A proline in an exposed loop marks this site on a PLP-dependent transferase from Coriobacteriales. Beside it, helices present a mixture of nonpolar and charged side chains.

Target sequence: MTVSNDNNLGPLLPAGGGGPSLSALAALRRETDVAVWRRVSDVAQTCAKYLTCHPAVLAVRYPGLTTDASYQEASCTLEGGFGPLVDVCLARDGSWMRYDARHAIGDAREEVLRLERALGTL

Starting minibinder, 88 residues: SEKEERARKIAERAAERFKDFFKNEELAEEIAEIFADIIKEFKEEGFEKLEEFVENYFNSAEKSGLSEEEIVKKGPKYFAFAEKILNQ

Computed backbone of the complex, before any changes:
Amino acid sequence: MTVSNDNNLGPLLPAGGGGPSLSALAALRRETDVAVWRRVSDVAQTCAKYLTCHPAVLAVRYPGLTTDASYQEASCTLEGGFGPLVDVCLARDGSWMRYDARHAIGDAREEVLRLERALGTL
Amino acid sequence: SEKEERARKIAERAAERFKDFFKNEELAEEIAEIFADIIKEFKEEGFEKLEEFVENYFNSAEKSGLSEEEIVKKGPKYFAFAEKILNQ
Repeated sequence: MTVSNDNNLGPLLPAGGGGPSLSALAALRRETDVAVWRRVSDVAQTCAKYLTCHPAVLAVRYPGLTTDASYQEASCTLEGGFGPLVDVCLARDGSWMRYDARHAIGDAREEVLRLERALGTL
Repeated sequence: SEKEERARKIAERAAERFKDFFKNEELAEEIAEIFADIIKEFKEEGFEKLEEFVENYFNSAEKSGLSEEEIVKKGPKYFAFAEKILNQ
């Protein structure tokens, strides 16, 4: 468990941008129990929708968002959910961060609250 | 009632923060009233977290340099999501 402390942004870790790779997601899907994949995908979907509304967030990349460039391909190639990975561009400096629902410590509500606390420290 | 009084105080705080962002105080007051109507839909047990969401929204918007137009566009969606999550 990582304790948020200003530079770490809690559940958000540095990312390279460009959004989650569909090939990487397919590999994760093959290695993940169906029920677990559904659960982490549902959490990630909720968090992604929340992040699109947040004033500290410039952009969100998640293949489960219908406006995402990967949505059409992902909807045809990923089964049971769009996966656990949400990429977030911070409005303050344009840096990309990644939320990974596989490390969730609670349900979607609790994870949204964790993200709200982390983003509130900016 | 106590619920209505708490909702009113939260709406007043949001209105005050809107005045800080908008040079047109009449517009800020009208937008704050729209947000107050959204806030009234919250269940009482969610009010403490709602107050936190209100402060975080405006603090984050200020730090991120959002324009008045962006604040008006994002705000209703953010608070509607907060209501959905905090009342569930």

All structures and binding outcomes here are computed predictions, and none has been measured experimentally.

That proline, target Pro55, starts out surrounded by binder Tyr57, Ser60 and Leu66, with the binder's third and fourth helices supplying most of the interface. Each mutant is made from, and compared with, the best design so far, called the reference.

## Mutant 1: Lys74 and Lys77

Lys74 to His with Lys77 to Tyr lowers predicted affinity. Binder Lys74 normally hydrogen-bonds to the backbone of target His54, and Lys77 rests against target Cys53. The mutant cannot be placed reliably, so its contacts are unknown.

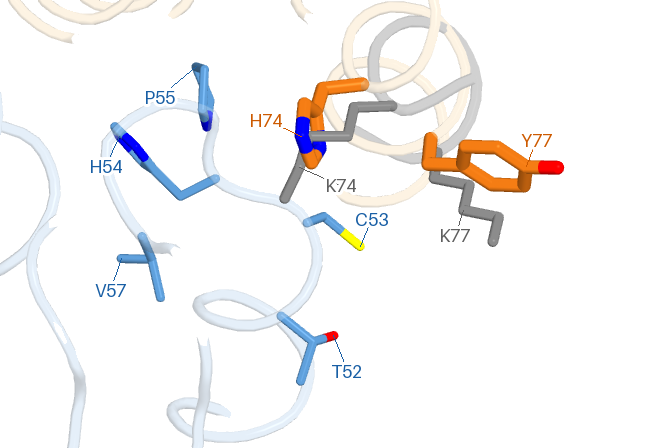
Lys74 to His and Lys77 to Tyr, with old side chains gray, new ones orange and target residues, including Cys53 and His54, blue. In every panel, a dashed line is a polar contact in that particular model; only those that persist from model to model count as bonds in the text.

## Mutant 2: Lys73 and Lys74

Lys73 to Ala with Lys74 to Phe ranks lower, again without a trustworthy binding geometry. Binder Lys73 has no stable target contact to lose. The likelier cause is position 74, where phenylalanine cannot donate lysine's hydrogen bond.

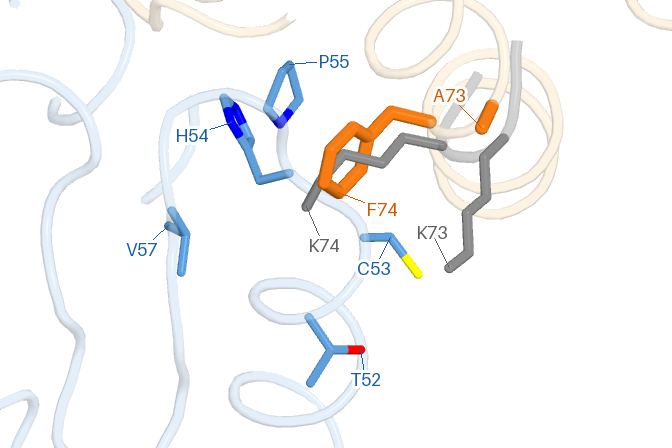
Lys73 to Ala and Lys74 to Phe, with target Cys53, His54 and Val57.

## Mutant 3: Gly46 and Lys49

Gly46 to Asp with Lys49 to Leu strengthens predicted binding and becomes the reference. Binder Asp46 forms a salt bridge with target Arg109, where glycine offers no lasting contact. Binder Leu49 lies against target Leu113, replacing a positive charge close to target Arg117, which now pairs with binder Glu52.

Better charge matching probably outweighs the loss of binder Lys74's hydrogen bond, though neither edit can be credited alone.

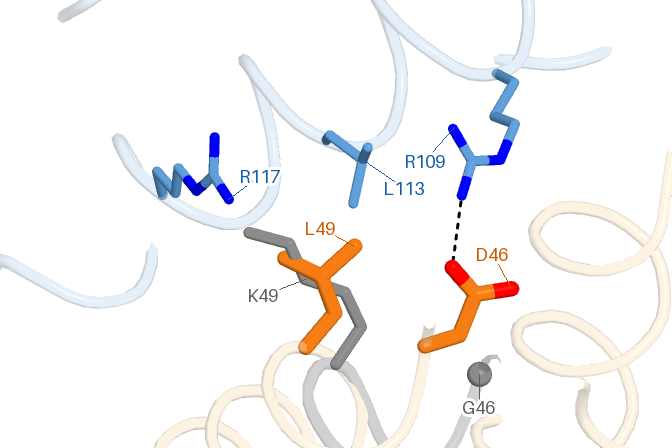
Gly46 to Asp and Lys49 to Leu, with target Arg109, Leu113 and Arg117.

## Mutant 4: Tyr57 and Phe81

Tyr57 to Trp with Phe81 to Leu leaves predicted affinity about the same, and the reference stands. Binder Trp57 keeps the contact with target Pro55 and adds a hydrogen bond to the backbone of Cys53. Binder Phe81 covers target Thr46, Lys49 and Tyr50, whereas leucine only grazes that area. A gain and a loss may cancel.

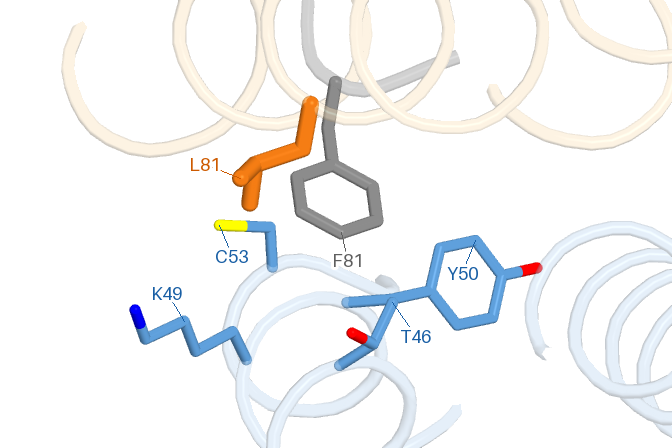
Phe81 to Leu, with target Thr46, Lys49, Tyr50 and Cys53.

## Mutant 5: Phe53 and Ile85

With Phe53 to Asn and Ile85 to Lys, predicted binding is much weaker, and no dependable complex emerges. In the reference, binder Phe53 meets target Leu113 and Glu116, and binder Ile85 meets target Arg109 and Val112. Polar replacements plausibly forfeit this packing, and lysine may also repel the arginine.

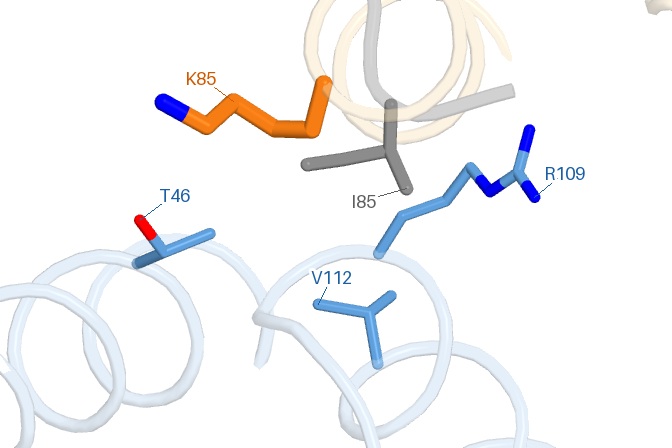
Ile85 to Lys, with target Thr46, Arg109 and Val112.

## Mutant 6: Tyr57

Tyr57 to Phe raises predicted affinity and is carried forward. The ring sheds its hydroxyl but stays against target Pro55, while binder Lys74 gains hydrogen bonds to the backbone of target His54 and Val57. A wholly nonpolar ring may seat this loop better.

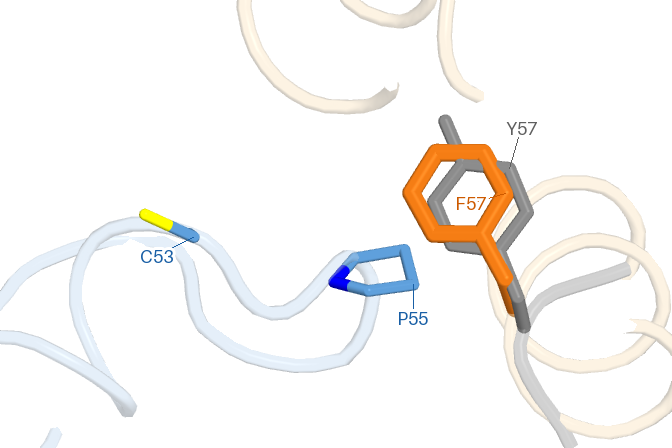
Tyr57 to Phe, with target Cys53 and Pro55.

## Mutant 7: Phe57

The Phe57 to Ile mutant is predicted to bind far more weakly. Isoleucine hardly reaches target Pro55, and binder Ser64 loses its hydrogen bond to that proline's backbone. Tyrosine, tryptophan and phenylalanine all maintain the packing, suggesting that the proline needs a flat aromatic face and that hydrophobicity alone is insufficient.

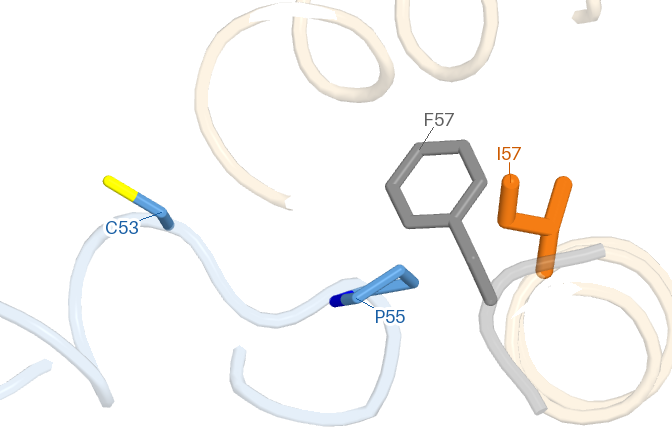
Phe57 to Ile, with target Cys53 and Pro55.

## Mutant 8: Phe53 and Leu86

Phe53 to Tyr with Leu86 to Phe ranks far lower. Binder Tyr53 retains contact with target Glu116 but loses Leu113. Binder Phe86 leans on target Arg109, which leucine only brushes. Added bulk at either position may disturb the fit, despite some new packing elsewhere.

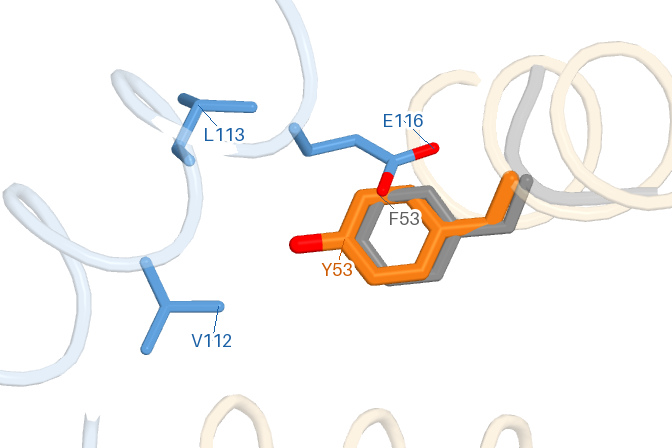
Phe53 to Tyr, with target Val112, Leu113 and Glu116.

## Mutant 9: Lys74 and Ile85

Lys74 to Tyr with Ile85 to Val gives much lower predicted affinity. Binder Tyr74 merely skims target Thr52 and Cys53, giving up lysine's hydrogen bonds to the loop backbone. Valine preserves isoleucine's contacts with target Arg109 and Val112, so suspicion falls mainly on position 74.

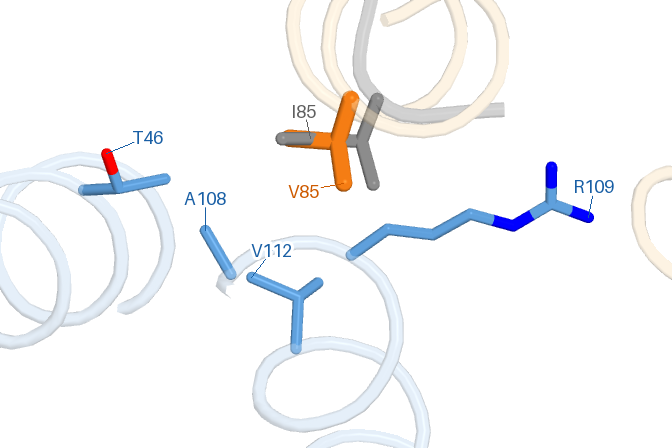
Ile85 to Val, with target Thr46, Arg109 and Val112.

## Mutant 10: Phe53 and Phe81

Combining Phe53 to Leu and Phe81 to Met gives a design predicted to bind more tightly, which becomes the reference. Binder Leu53 keeps contact with target Glu116 but not Leu113. Binder Met81 lies on target Tyr50 and Cys53, leaving Thr46 and Lys49.

Binder Tyr78 and Ile85 now reach target Tyr50 too, and Ile85 trades target Arg109 for Thr46. The slimmer side chains may let their neighbours settle closer, but their separate effects are unknown.

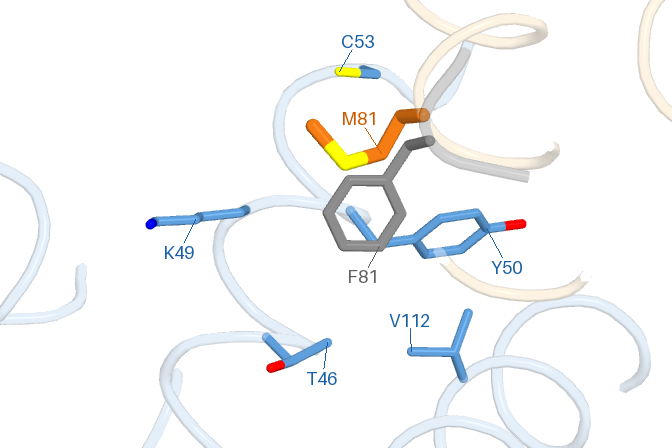
Phe81 to Met, with target Thr46, Lys49, Tyr50 and Cys53.

## Mutant 11: Lys77

Lys77 to Tyr weakens predicted binding. Both side chains make only glancing contact with target Cys53, but binder Met81 loses its packing on that cysteine. The ring may therefore act indirectly, by unsettling a neighbour one helical turn away.

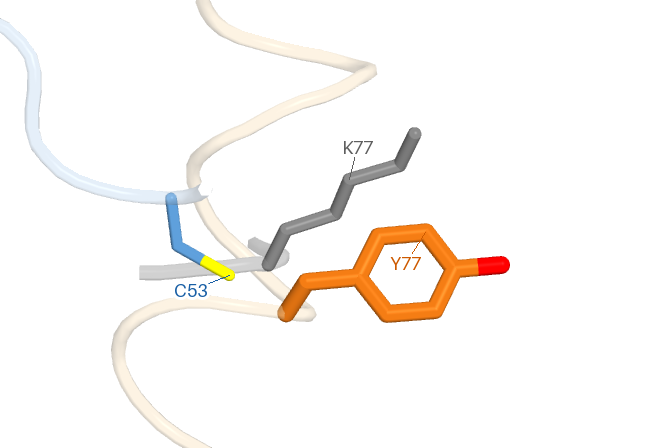
Lys77 to Tyr, with target Cys53.

## Mutant 12: Ser60 and Tyr78

After Ser60 to Gln and Tyr78 to Ile, predicted affinity is far lower. Binder Gln60 stays on target Pro55, adding contact with Ala56 and a hydrogen bond to the backbone of Leu119. Binder Ile78, however, loses tyrosine's contact with target Pro55 and its hydrogen bond to Glu116. Tyrosine's ring and hydroxyl link loop and helix, a role that glutamine's new contacts apparently cannot replace.

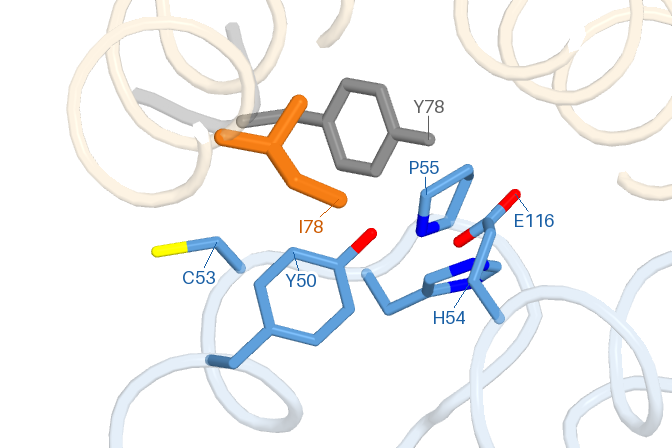
Tyr78 to Ile, with target Tyr50, Pro55 and Glu116.

## Mutant 13: Lys73

Lys73 to Glu ranks about level with the reference and is not kept. Neither side chain engages the target consistently, which probably explains why even a charge reversal is tolerated.

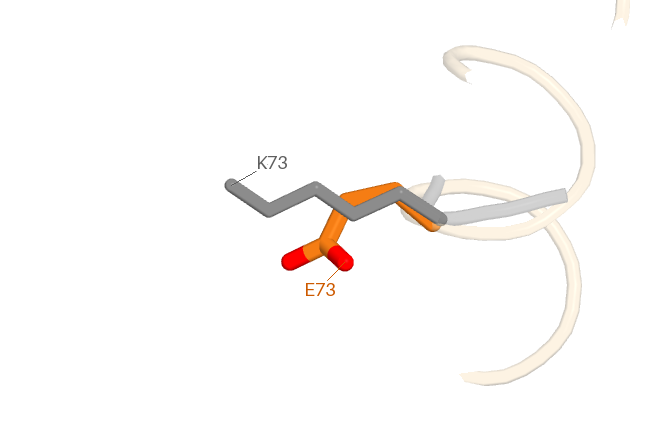
Lys73 to Glu, with no target residue near enough to show.

## Mutant 14: Lys63 and Met81

Lys63 to Glu with Met81 to Trp makes predicted binding much weaker. Binder Lys63 hydrogen-bonds to the backbone of target Leu122, whereas glutamate scarcely meets that residue. Binder Trp81 contacts target Lys49 and Cys53 but leaves Tyr50, as do binder Tyr78 and Ile85. Both the missing donor and the oversized ring could contribute.

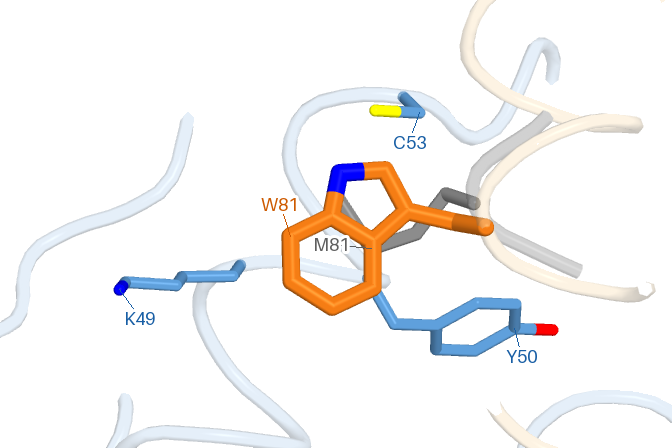
Met81 to Trp, with target Lys49, Tyr50 and Cys53.

## Mutant 15: Ser60 and Leu66

The pairing of Ser60 to Pro and Leu66 to Phe ranks far lower, and its placement on the target is uncertain. Both original binder residues nestle against target Pro55. Proline lacks a backbone NH and may distort the third helix, while phenylalanine may crowd the loop.

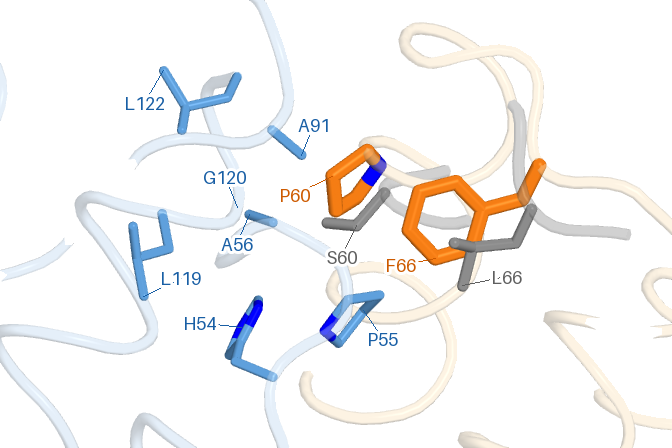
Ser60 to Pro and Leu66 to Phe, with target Pro55, Ala56 and Leu119.

## Mutant 16: Arg6

Arg6 to Lys leaves predicted binding essentially unchanged, so the reference stays. The edit preserves the charge at a position in the binder's first helix that has no persistent target contact before or after.

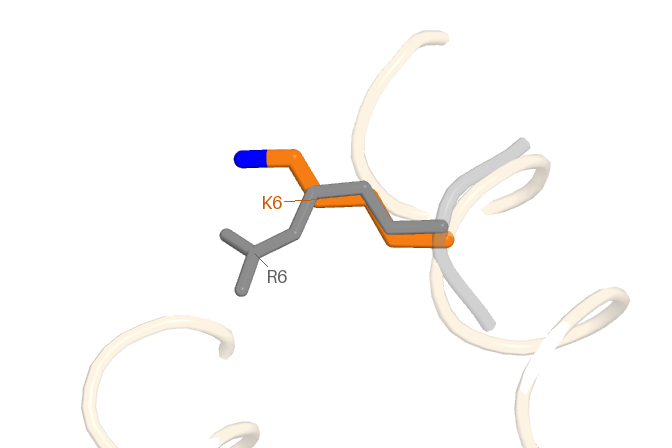
Arg6 to Lys, with no target residue in range.

## Mutant 17: Leu53 and Leu86

With Leu53 to Ser and Leu86 to Phe, the design is predicted to bind much more weakly. Binder Ser53 no longer reaches target Glu116. Binder Leu86 touches target Arg109, Val112 and Leu113 and hydrogen-bonds to that arginine through its backbone, but phenylalanine keeps only Leu113. Lost packing along this target helix is a likely cause, though Phe86 is never tested alone.

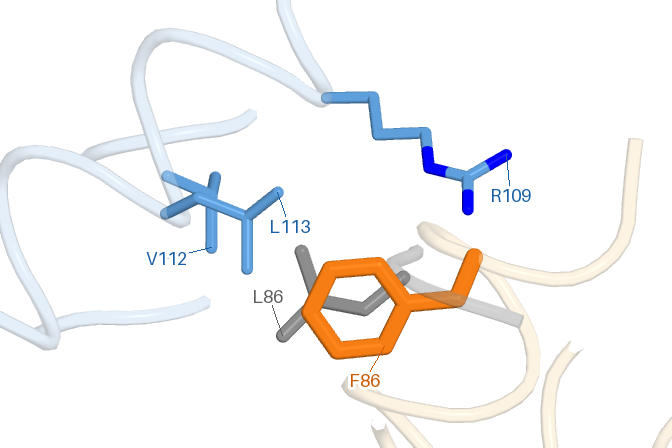
Leu86 to Phe, with target Arg109, Val112 and Leu113.

## Mutant 18: Phe22 and Ile31

Phe22 to Ile with Ile31 to Leu yields higher predicted affinity, and both edits are kept. These positions, in a binder loop and the second helix respectively, have no stable target contact in either design. Some packing on target Tyr50 and Cys53 is actually lost, so the contacts do not explain the gain.

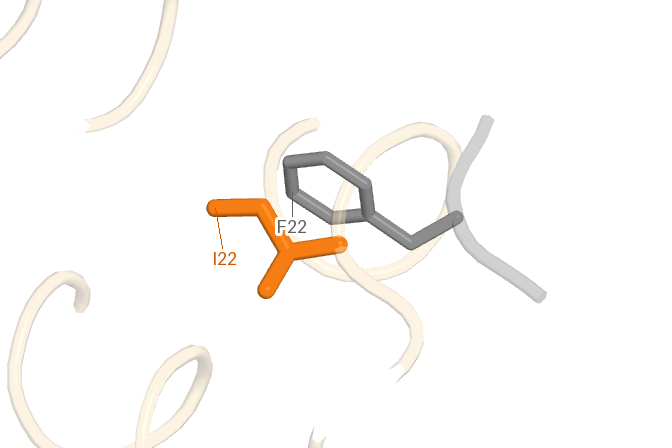
Phe22 to Ile, with no target residue close enough to draw.

## What the target wants

Mutant 18 is the best design overall and ranks far higher than the start, with a confidently predicted interface. It carries Phe22 to Ile, Ile31 to Leu, Gly46 to Asp, Lys49 to Leu, Phe53 to Leu, Tyr57 to Phe and Phe81 to Met.

Final sequence: SEKEERARKIAERAAERFKDFIKNEELAEELAEIFADIIKEFKEEDFELLEELVENFFNSAEKSGLSEEEIVKKGPKYFAMAEKILNQ

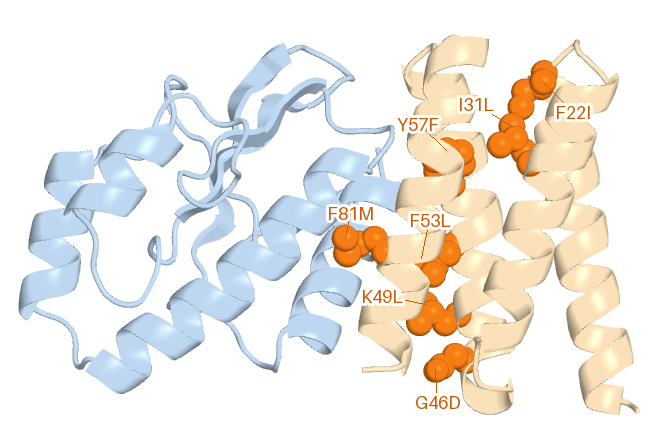
The final complex, with the target pale blue, the binder pale orange and side chains changed from the start as orange spheres.

Around target Pro55, the predictions favor an aromatic ring at binder position 57, preferably phenylalanine, supported by Ser60 and Leu66. They also favor retaining hydrogen-bond donors: binder Ser64 and Lys74 for the target loop's backbone, and binder Asn56 and Tyr78 for target Glu116.

Along the helices, they favor acidic residues at binder positions 46 and 52, facing target Arg109 and Arg117. Medium-sized nonpolar side chains at binder positions 49, 53, 81, 85 and 86 suit the surface around target Tyr50, Val112 and Leu113.

Single edits argue against isoleucine at binder position 57 and tyrosine at 77. Paired edits suggest, less certainly, avoiding rings at 74 and 86, polar residues at 53 and 85, proline at 60, glutamate at 63, tryptophan at 81 and the loss of Tyr78.